A nanobody against a halobacterial output domain

The starting design is a 126-residue nanobody that lays its CDR3 loop along a strand of its target, a halobacterial output domain-containing protein from Haloarcula. All structures and outcomes here come from computation, not from experiment.

Target sequence: MKRPVDPSTPVHIAVKETIAALEDCHPTQLGSLEMVVDGERLDAVLDAPSEELPMLFQYCGYTVSVDDTGTLCVEN

Starting nanobody: EVQLLESGGGLVQAGDSLRLSCAASGRIPSNALVGWFRQAPGKEREFVAAIVWSSDLTYYADSVKGRFTISRDNAKNTVYLQMNSLKPEDTAIYYCAAPVIGGFVSVRRADSYDYWGQGTQVTVSS

Residues are numbered sequentially along each chain, without an antibody numbering scheme, and mutations always refer to the binder. In CDR3, V105 and V107 form backbone hydrogen bonds with target L56 and P54, while F104 rests among target V37, R41, L42, V45, M55 and F57. From CDR2, V52, L57 and Y59 cover target T63, C73, E75 and P54. From CDR1, N31 hydrogen-bonds to target Q58 and L33 touches target L56. Each step mutates the current lead, the best design so far, and is compared with it.

The first step, F104L/S106Y, is predicted to make the binder less sticky toward the target. Leucine keeps target V37, M55 and F57 but loses R41, L42 and V45. Tyrosine gives up the serine's hydrogen bond to the backbone of target E52 for one to target R41, and binder R109 leaves E52. Either mutation could be responsible.

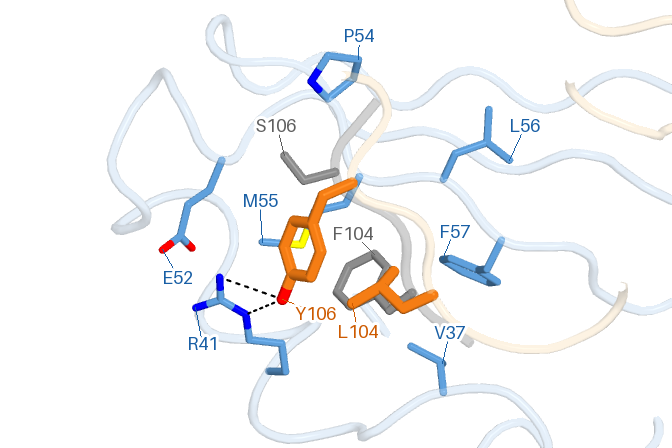
F104L/S106Y near target R41, E52, M55 and F57, with old side chains gray, new ones orange and target residues blue. Only one of the repeated predictions is pictured each time, with dashes for its possible hydrogen bonds; the discussion ignores those that don't recur across predictions.

The Y59D/F104H change seems to hurt badly in the prediction. No reliable pose emerges, so the new contacts are unknown. Both mutations put more polar groups where aromatic rings lay on largely nonpolar surface, Y59 on target P54 and F104 in the pocket around target M55, which plausibly explains the loss.

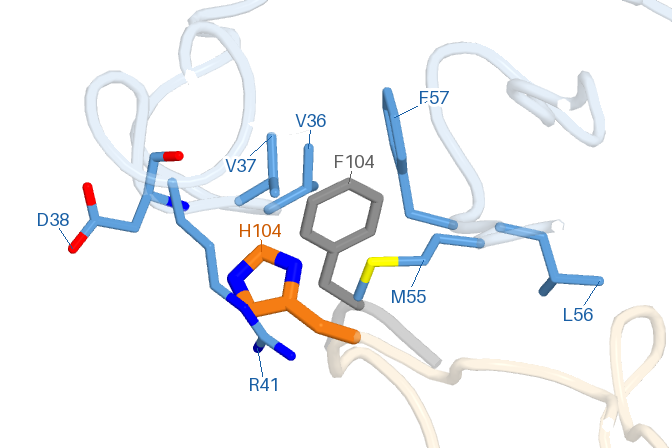
F104H, laid onto the earlier design's pose, near target V37, R41, M55 and F57.

With Y59F/F104K in place, predicted engagement is far worse than for the current lead. F59 still covers target P54 and adds L56 and S65. K104, however, keeps only target M55 and brings a positive charge close to target R41. Lost packing and charge repulsion make the lysine the likelier culprit.

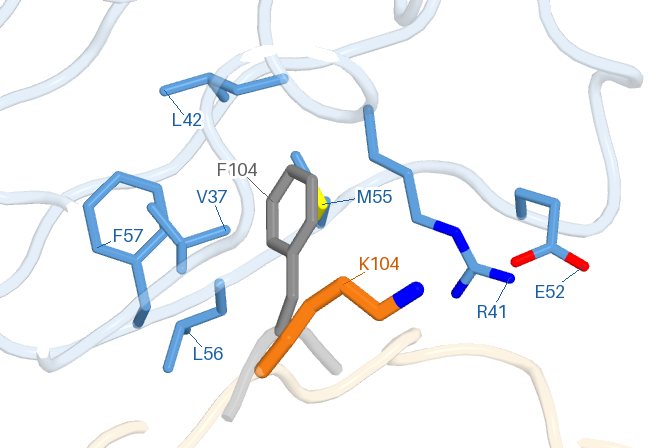
F104K near target R41, L42, M55 and F57.

Variant G103R/V105Y has a much lower predicted affinity. Tyrosine preserves the backbone bond and packing with target L56, and arginine, like the glycine before it, only grazes the target. The contacts do not explain the drop, though the loop may need glycine's freedom to bend.

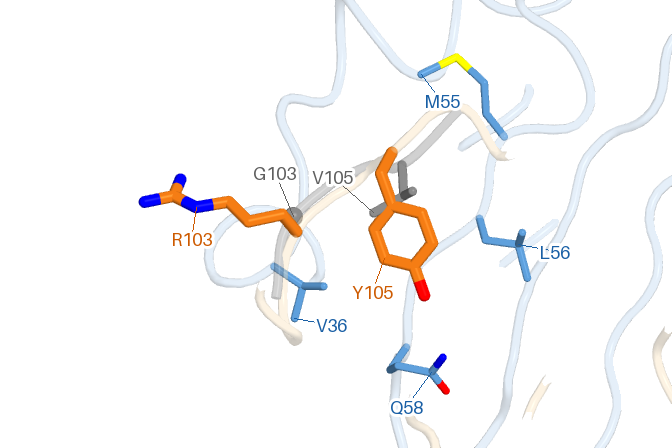
G103R/V105Y near target V36, M55, L56 and Q58.

The binder bearing G103L/V105P/R109S is expected to hold the target far less tightly, and it finds no dependable pose. Proline lacks an amide hydrogen, so it could disrupt the backbone pairing of position 105 with target L56. The loss of G103, or of R109's contact with target E52, may also contribute.

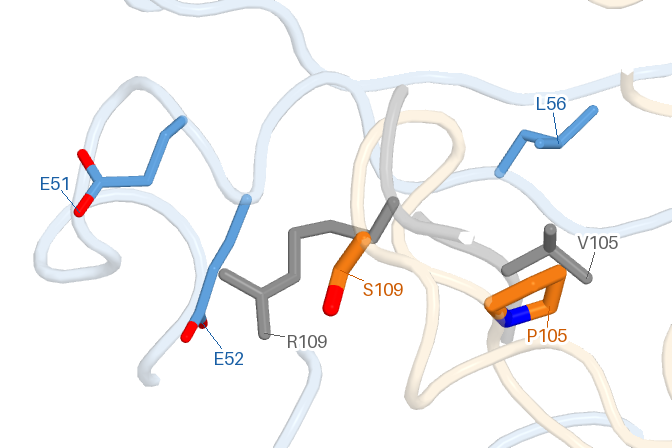
V105P and R109S near target E51, E52 and L56.

S55F/G103V renders the binder less sticky in the model. In CDR2, S55 only brushed target N76, and phenylalanine finds no lasting contact. V103 skims target L56 and F57 much as glycine did. Contacts say little here, but another loss accompanies the replacement of G103.

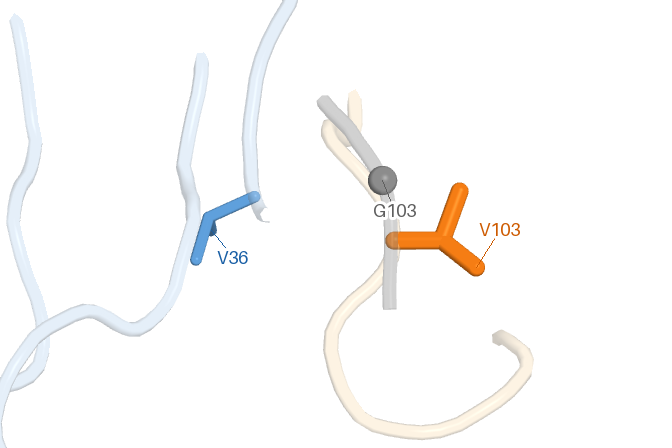
G103V beside target V36.

The N31T/G103S/F104K change appears very damaging to predicted binding. T31 retains a hydrogen bond to target Q58, though the backbone bond goes, and S103 stays at the fringe. Lysine again trades most of the pocket for a position near the like charge of target R41. New contacts from binder S55 and S106 to target E75 and E52 evidently do not compensate.

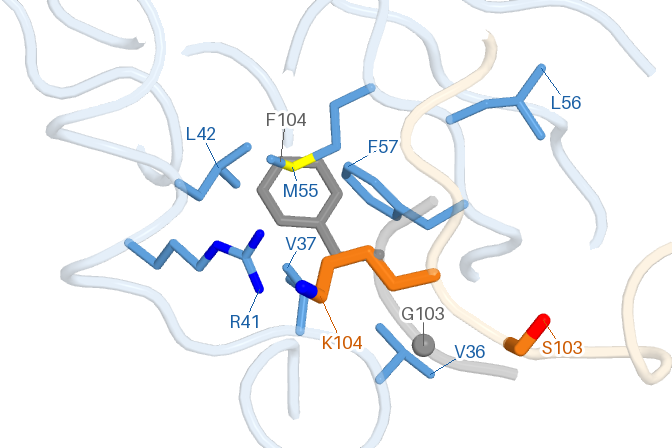
F104K and G103S near target V36, R41, M55 and F57.

With S55K/R109E in place, the target is predicted to be engaged less well. K55 gains packing against target N76, but E109 hardly reaches target E51 and E52, whereas arginine lay against E52. An acid is probably a poor neighbour for these glutamates.

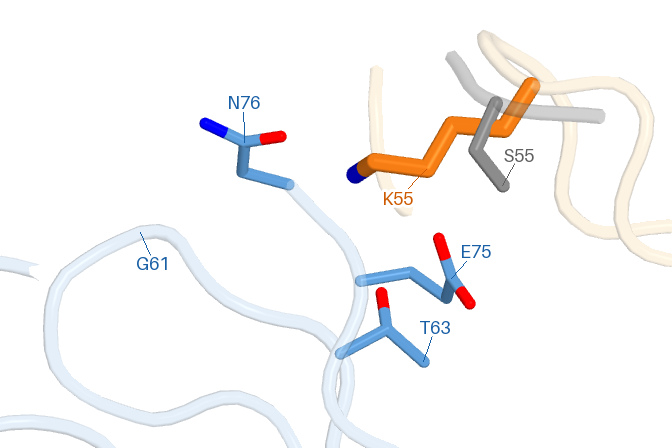
S55K near target T63, E75 and N76.

Variant L57M/F104L shows higher computed affinity and becomes the current lead. Flexible M57 lies on target T63 and E75, where leucine touched C73 and E75. L104 contacts target R41, L42, M55 and F57 and adds a backbone hydrogen bond to R41. Since F104L also appeared in the first step's weaker variant, its effect may depend on its partner: tyrosine at 106 may have interfered there, or M57 may supply the gain here.

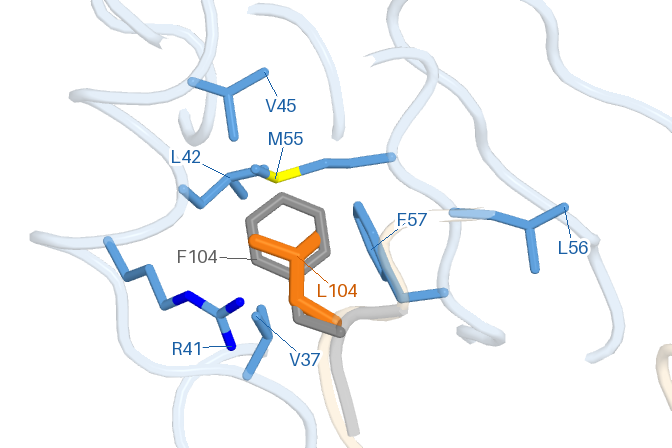
F104L near target R41, L42, M55 and F57.

The binder bearing N31S/R108Y is predicted to engage the target about as tightly as the current lead, which is retained. S31 lets go of target Q58. Y108 still covers target P54 but loses the hydrogen bond to the backbone of target L53, and the lead's salt bridge from R109 to target E52 disappears. These polar contacts seem dispensable, unless new packing of binder L33 on target L56 offsets them.

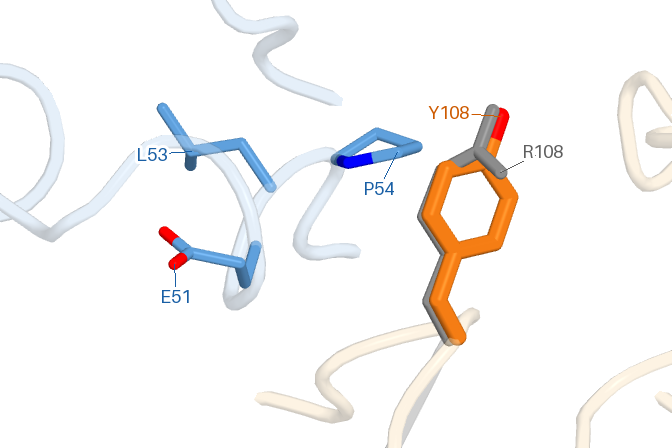
R108Y near target E51, L53 and P54.

P99V/V105I makes the binder stickier in the prediction, and both mutations are carried forward. Isoleucine keeps the backbone bond to target L56 and restores side-chain packing that valine had lost in the current lead. Position 99 has no stable target contact before or after, but removing proline may let CDR3 settle differently. Binder I101 now meets target L56 and F57, and L33 meets L56, while N31 loses its hydrogen bonds to target Q58. The two mutations' shares cannot be separated.

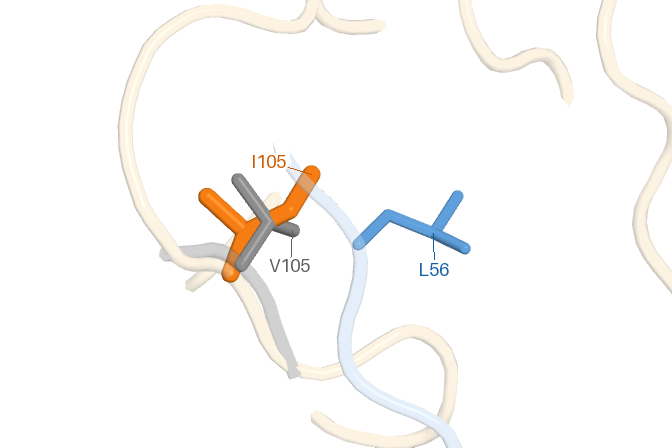
V105I beside target L56.

The L33I/G103V/L104I change seems to harm modelled binding severely. I33 still touches target L56, and V103 remains peripheral. I104 exchanges target L42 for V37 while keeping R41, M55 and F57. Such small shifts hardly account for the result; branching close to the backbone at both 103 and 104 may strain the loop.

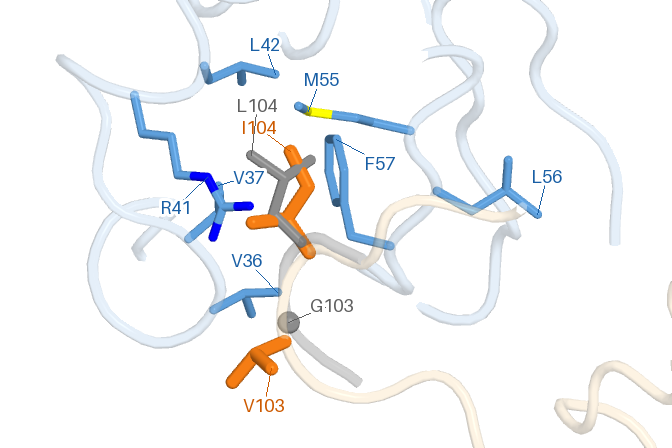
L104I and G103V near target V37, R41, L42 and F57.

With S55R/V107F/R109E in place, predicted engagement is far poorer, and no trustworthy pose is found. V107 fitted against target P54 and L56, where phenylalanine may be too bulky. E109 replaces a salt-bridge partner of target E52 with a like charge. The part played by R55, at a position near target E75 and N76, is unknown.

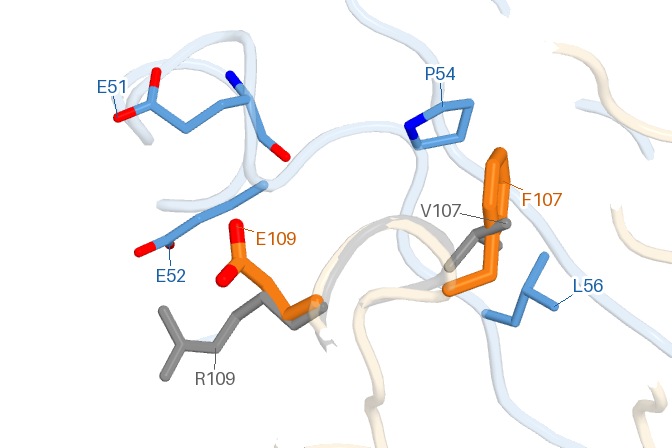
V107F and R109E near target E51, E52, P54 and L56.

Variant Y59R/V107E falls far below the current lead in predicted affinity. R59 hydrogen-bonds to target S65 but abandons the tyrosine's packing on target P54 and L56. E107 keeps the valine's contacts, yet sets a charge on that same nonpolar patch, probably at a cost in lost hydration. Binder V52, M57 and R108 also lose contacts.

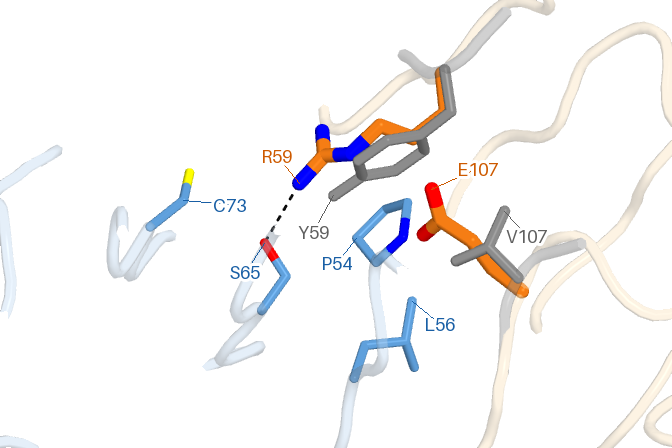
Y59R/V107E near target P54, L56, S65 and C73.

The binder bearing Y59W/I101A/G102E is expected to bind about as tightly as the current lead and is not adopted. Tryptophan covers target P54 and L56 as tyrosine did. A101 gives up the isoleucine's packing on target L56, F57 and Q58, and E102 makes no persistent contact. Positions 101 and 102 appear tolerant, although the larger ring, or a new contact from M57 to target V74, could mask a loss.

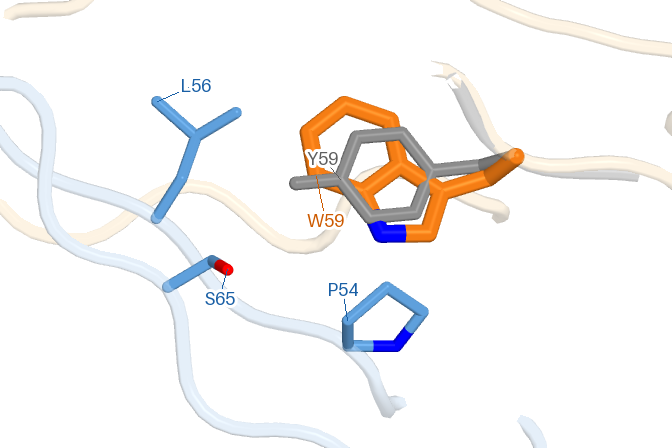
Y59W near target P54, L56 and S65.

S54A/L104R/I105T leaves the binder far less sticky in the model. A54, like serine, only brushes target N76. R104 forms a salt bridge with target E52, but it loses target L42 and F57 and approaches the positive R41. T105 keeps the backbone bond to target L56 without the packing. The salt bridge seems a poor exchange for nonpolar contact.

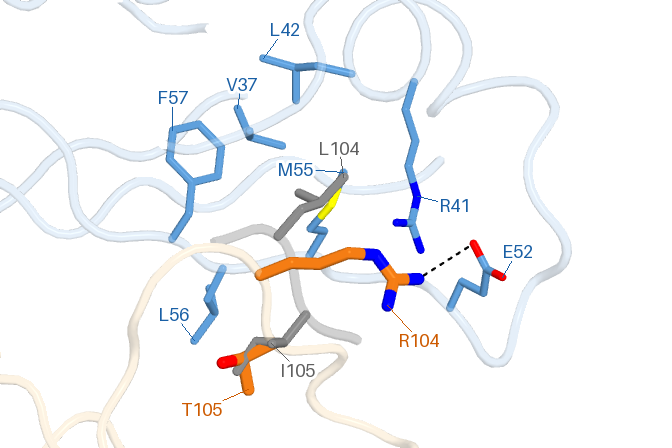
L104R and I105T near target R41, E52, L56 and F57.

The N31L/L104T change looks very costly to predicted binding. L31 drops away from target Q58. The small, polar T104 touches target R41 and M55 but misses L42 and F57, and binder L33 and I101 lose packing on target L56. New polar bonds to target E52, D68 and E75 do not rescue the design. Because N31S was tolerated, the underfilled pocket is the likelier cause.

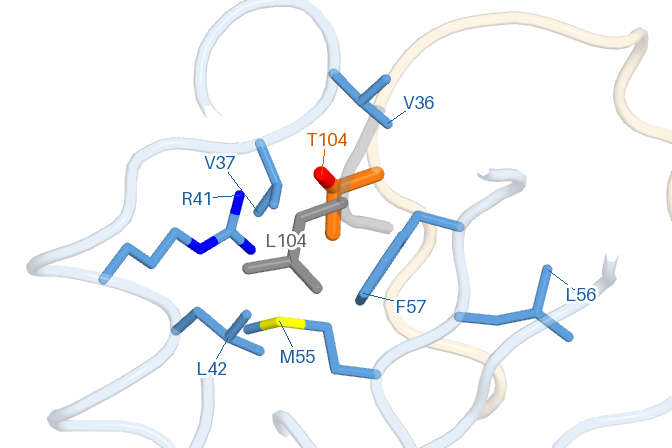
L104T near target R41, L42, M55 and F57.

With V34M/S55T/R109L in place, the target is predicted to be engaged better, and this variant becomes the current lead. Threonine's extra methyl group may be what lets it rest on target E75 and N76, which serine only skirted. L109 stays against target E52 without a salt bridge, suggesting that packing suffices there. Position 34 has no regular target contact either way, and binder L33 leaves target L56. No one mutation can be given the credit.

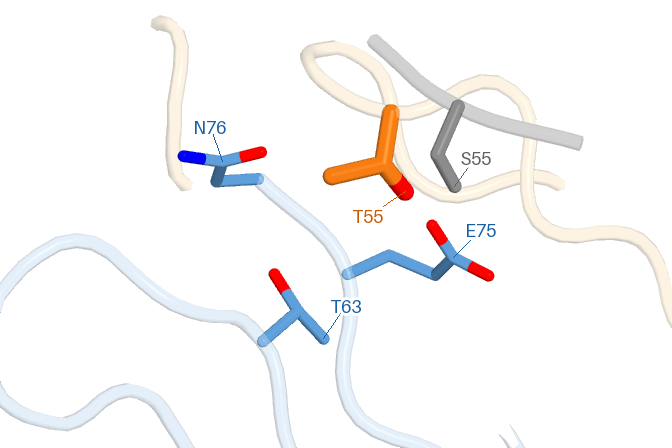
S55T near target T63, E75 and N76.

Variant V52S/M57S/S106F has a far lower computed affinity. The serines give up CDR2's packing on target T63, C73 and E75, although S57 hydrogen-bonds to E75, and neighbouring T55 and Y59 lose contacts too. F106 lies on target R41, E52 and M55 but, like tyrosine earlier, forfeits the hydrogen bond to the E52 backbone. Both changes of surface plausibly contribute.

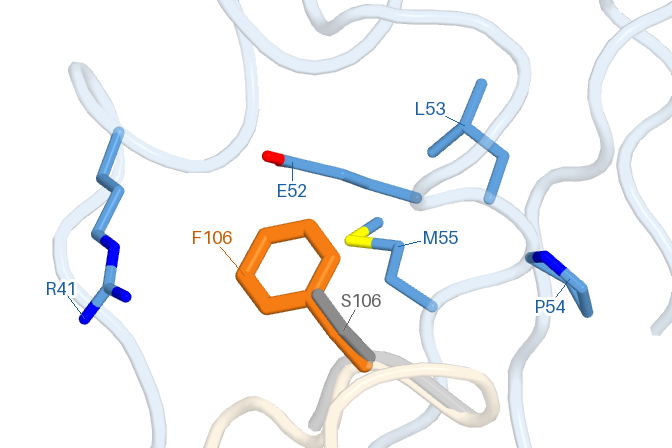
S106F near target R41, E52 and M55.

The best design overall carries V34M/S55T/L57M/P99V/F104L/V105I/R109L. Its interface is modelled with confidence, and it is predicted to bind far better than the start.

Final nanobody: EVQLLESGGGLVQAGDSLRLSCAASGRIPSNALMGWFRQAPGKEREFVAAIVWSTDMTYYADSVKGRFTISRDNAKNTVYLQMNSLKPEDTAIYYCAAVVIGGLISVRLADSYDYWGQGTQVTVSS

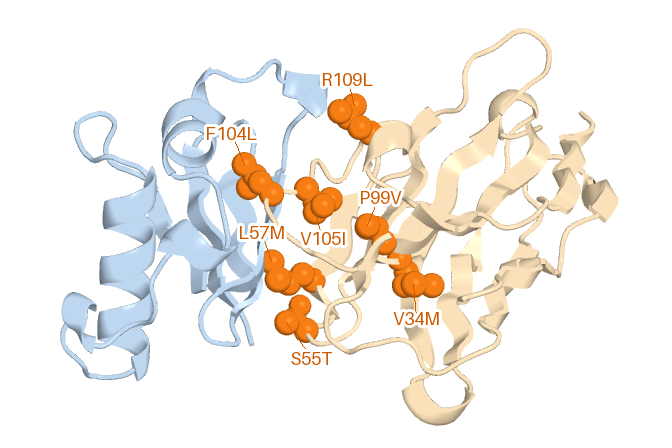
The whole final complex, target pale blue and binder pale orange, with side chains that differ from the start as orange spheres.

For this target, the predictions favor a CDR3 that pairs its backbone with target P54 and L56 and covers them with aliphatic side chains, isoleucine at 105 and valine at 107. Position 104 does best with leucine or phenylalanine, reaching target L42, M55 and F57; positive or polar residues beside target R41 appear only in much weaker designs. Glycine is favored at 103, since every variant replacing it loses ground, though always alongside other mutations. Serine is favored over an aromatic ring at 106, where it bonds to the backbone of target E52. At 109, leucine or arginine suits that glutamate, and an acid is best avoided.

In CDR2, the predictions favor V52, T55 and M57 packed across target T63, C73, E75 and N76, with an aromatic residue at 59 over target P54 and L56. Binder positions 31, 101, 102 and 108 appear more forgiving. The main things to avoid are proline in the paired stretch, charge on the nonpolar patches, and trading close packing for extra hydrogen bonds or salt bridges.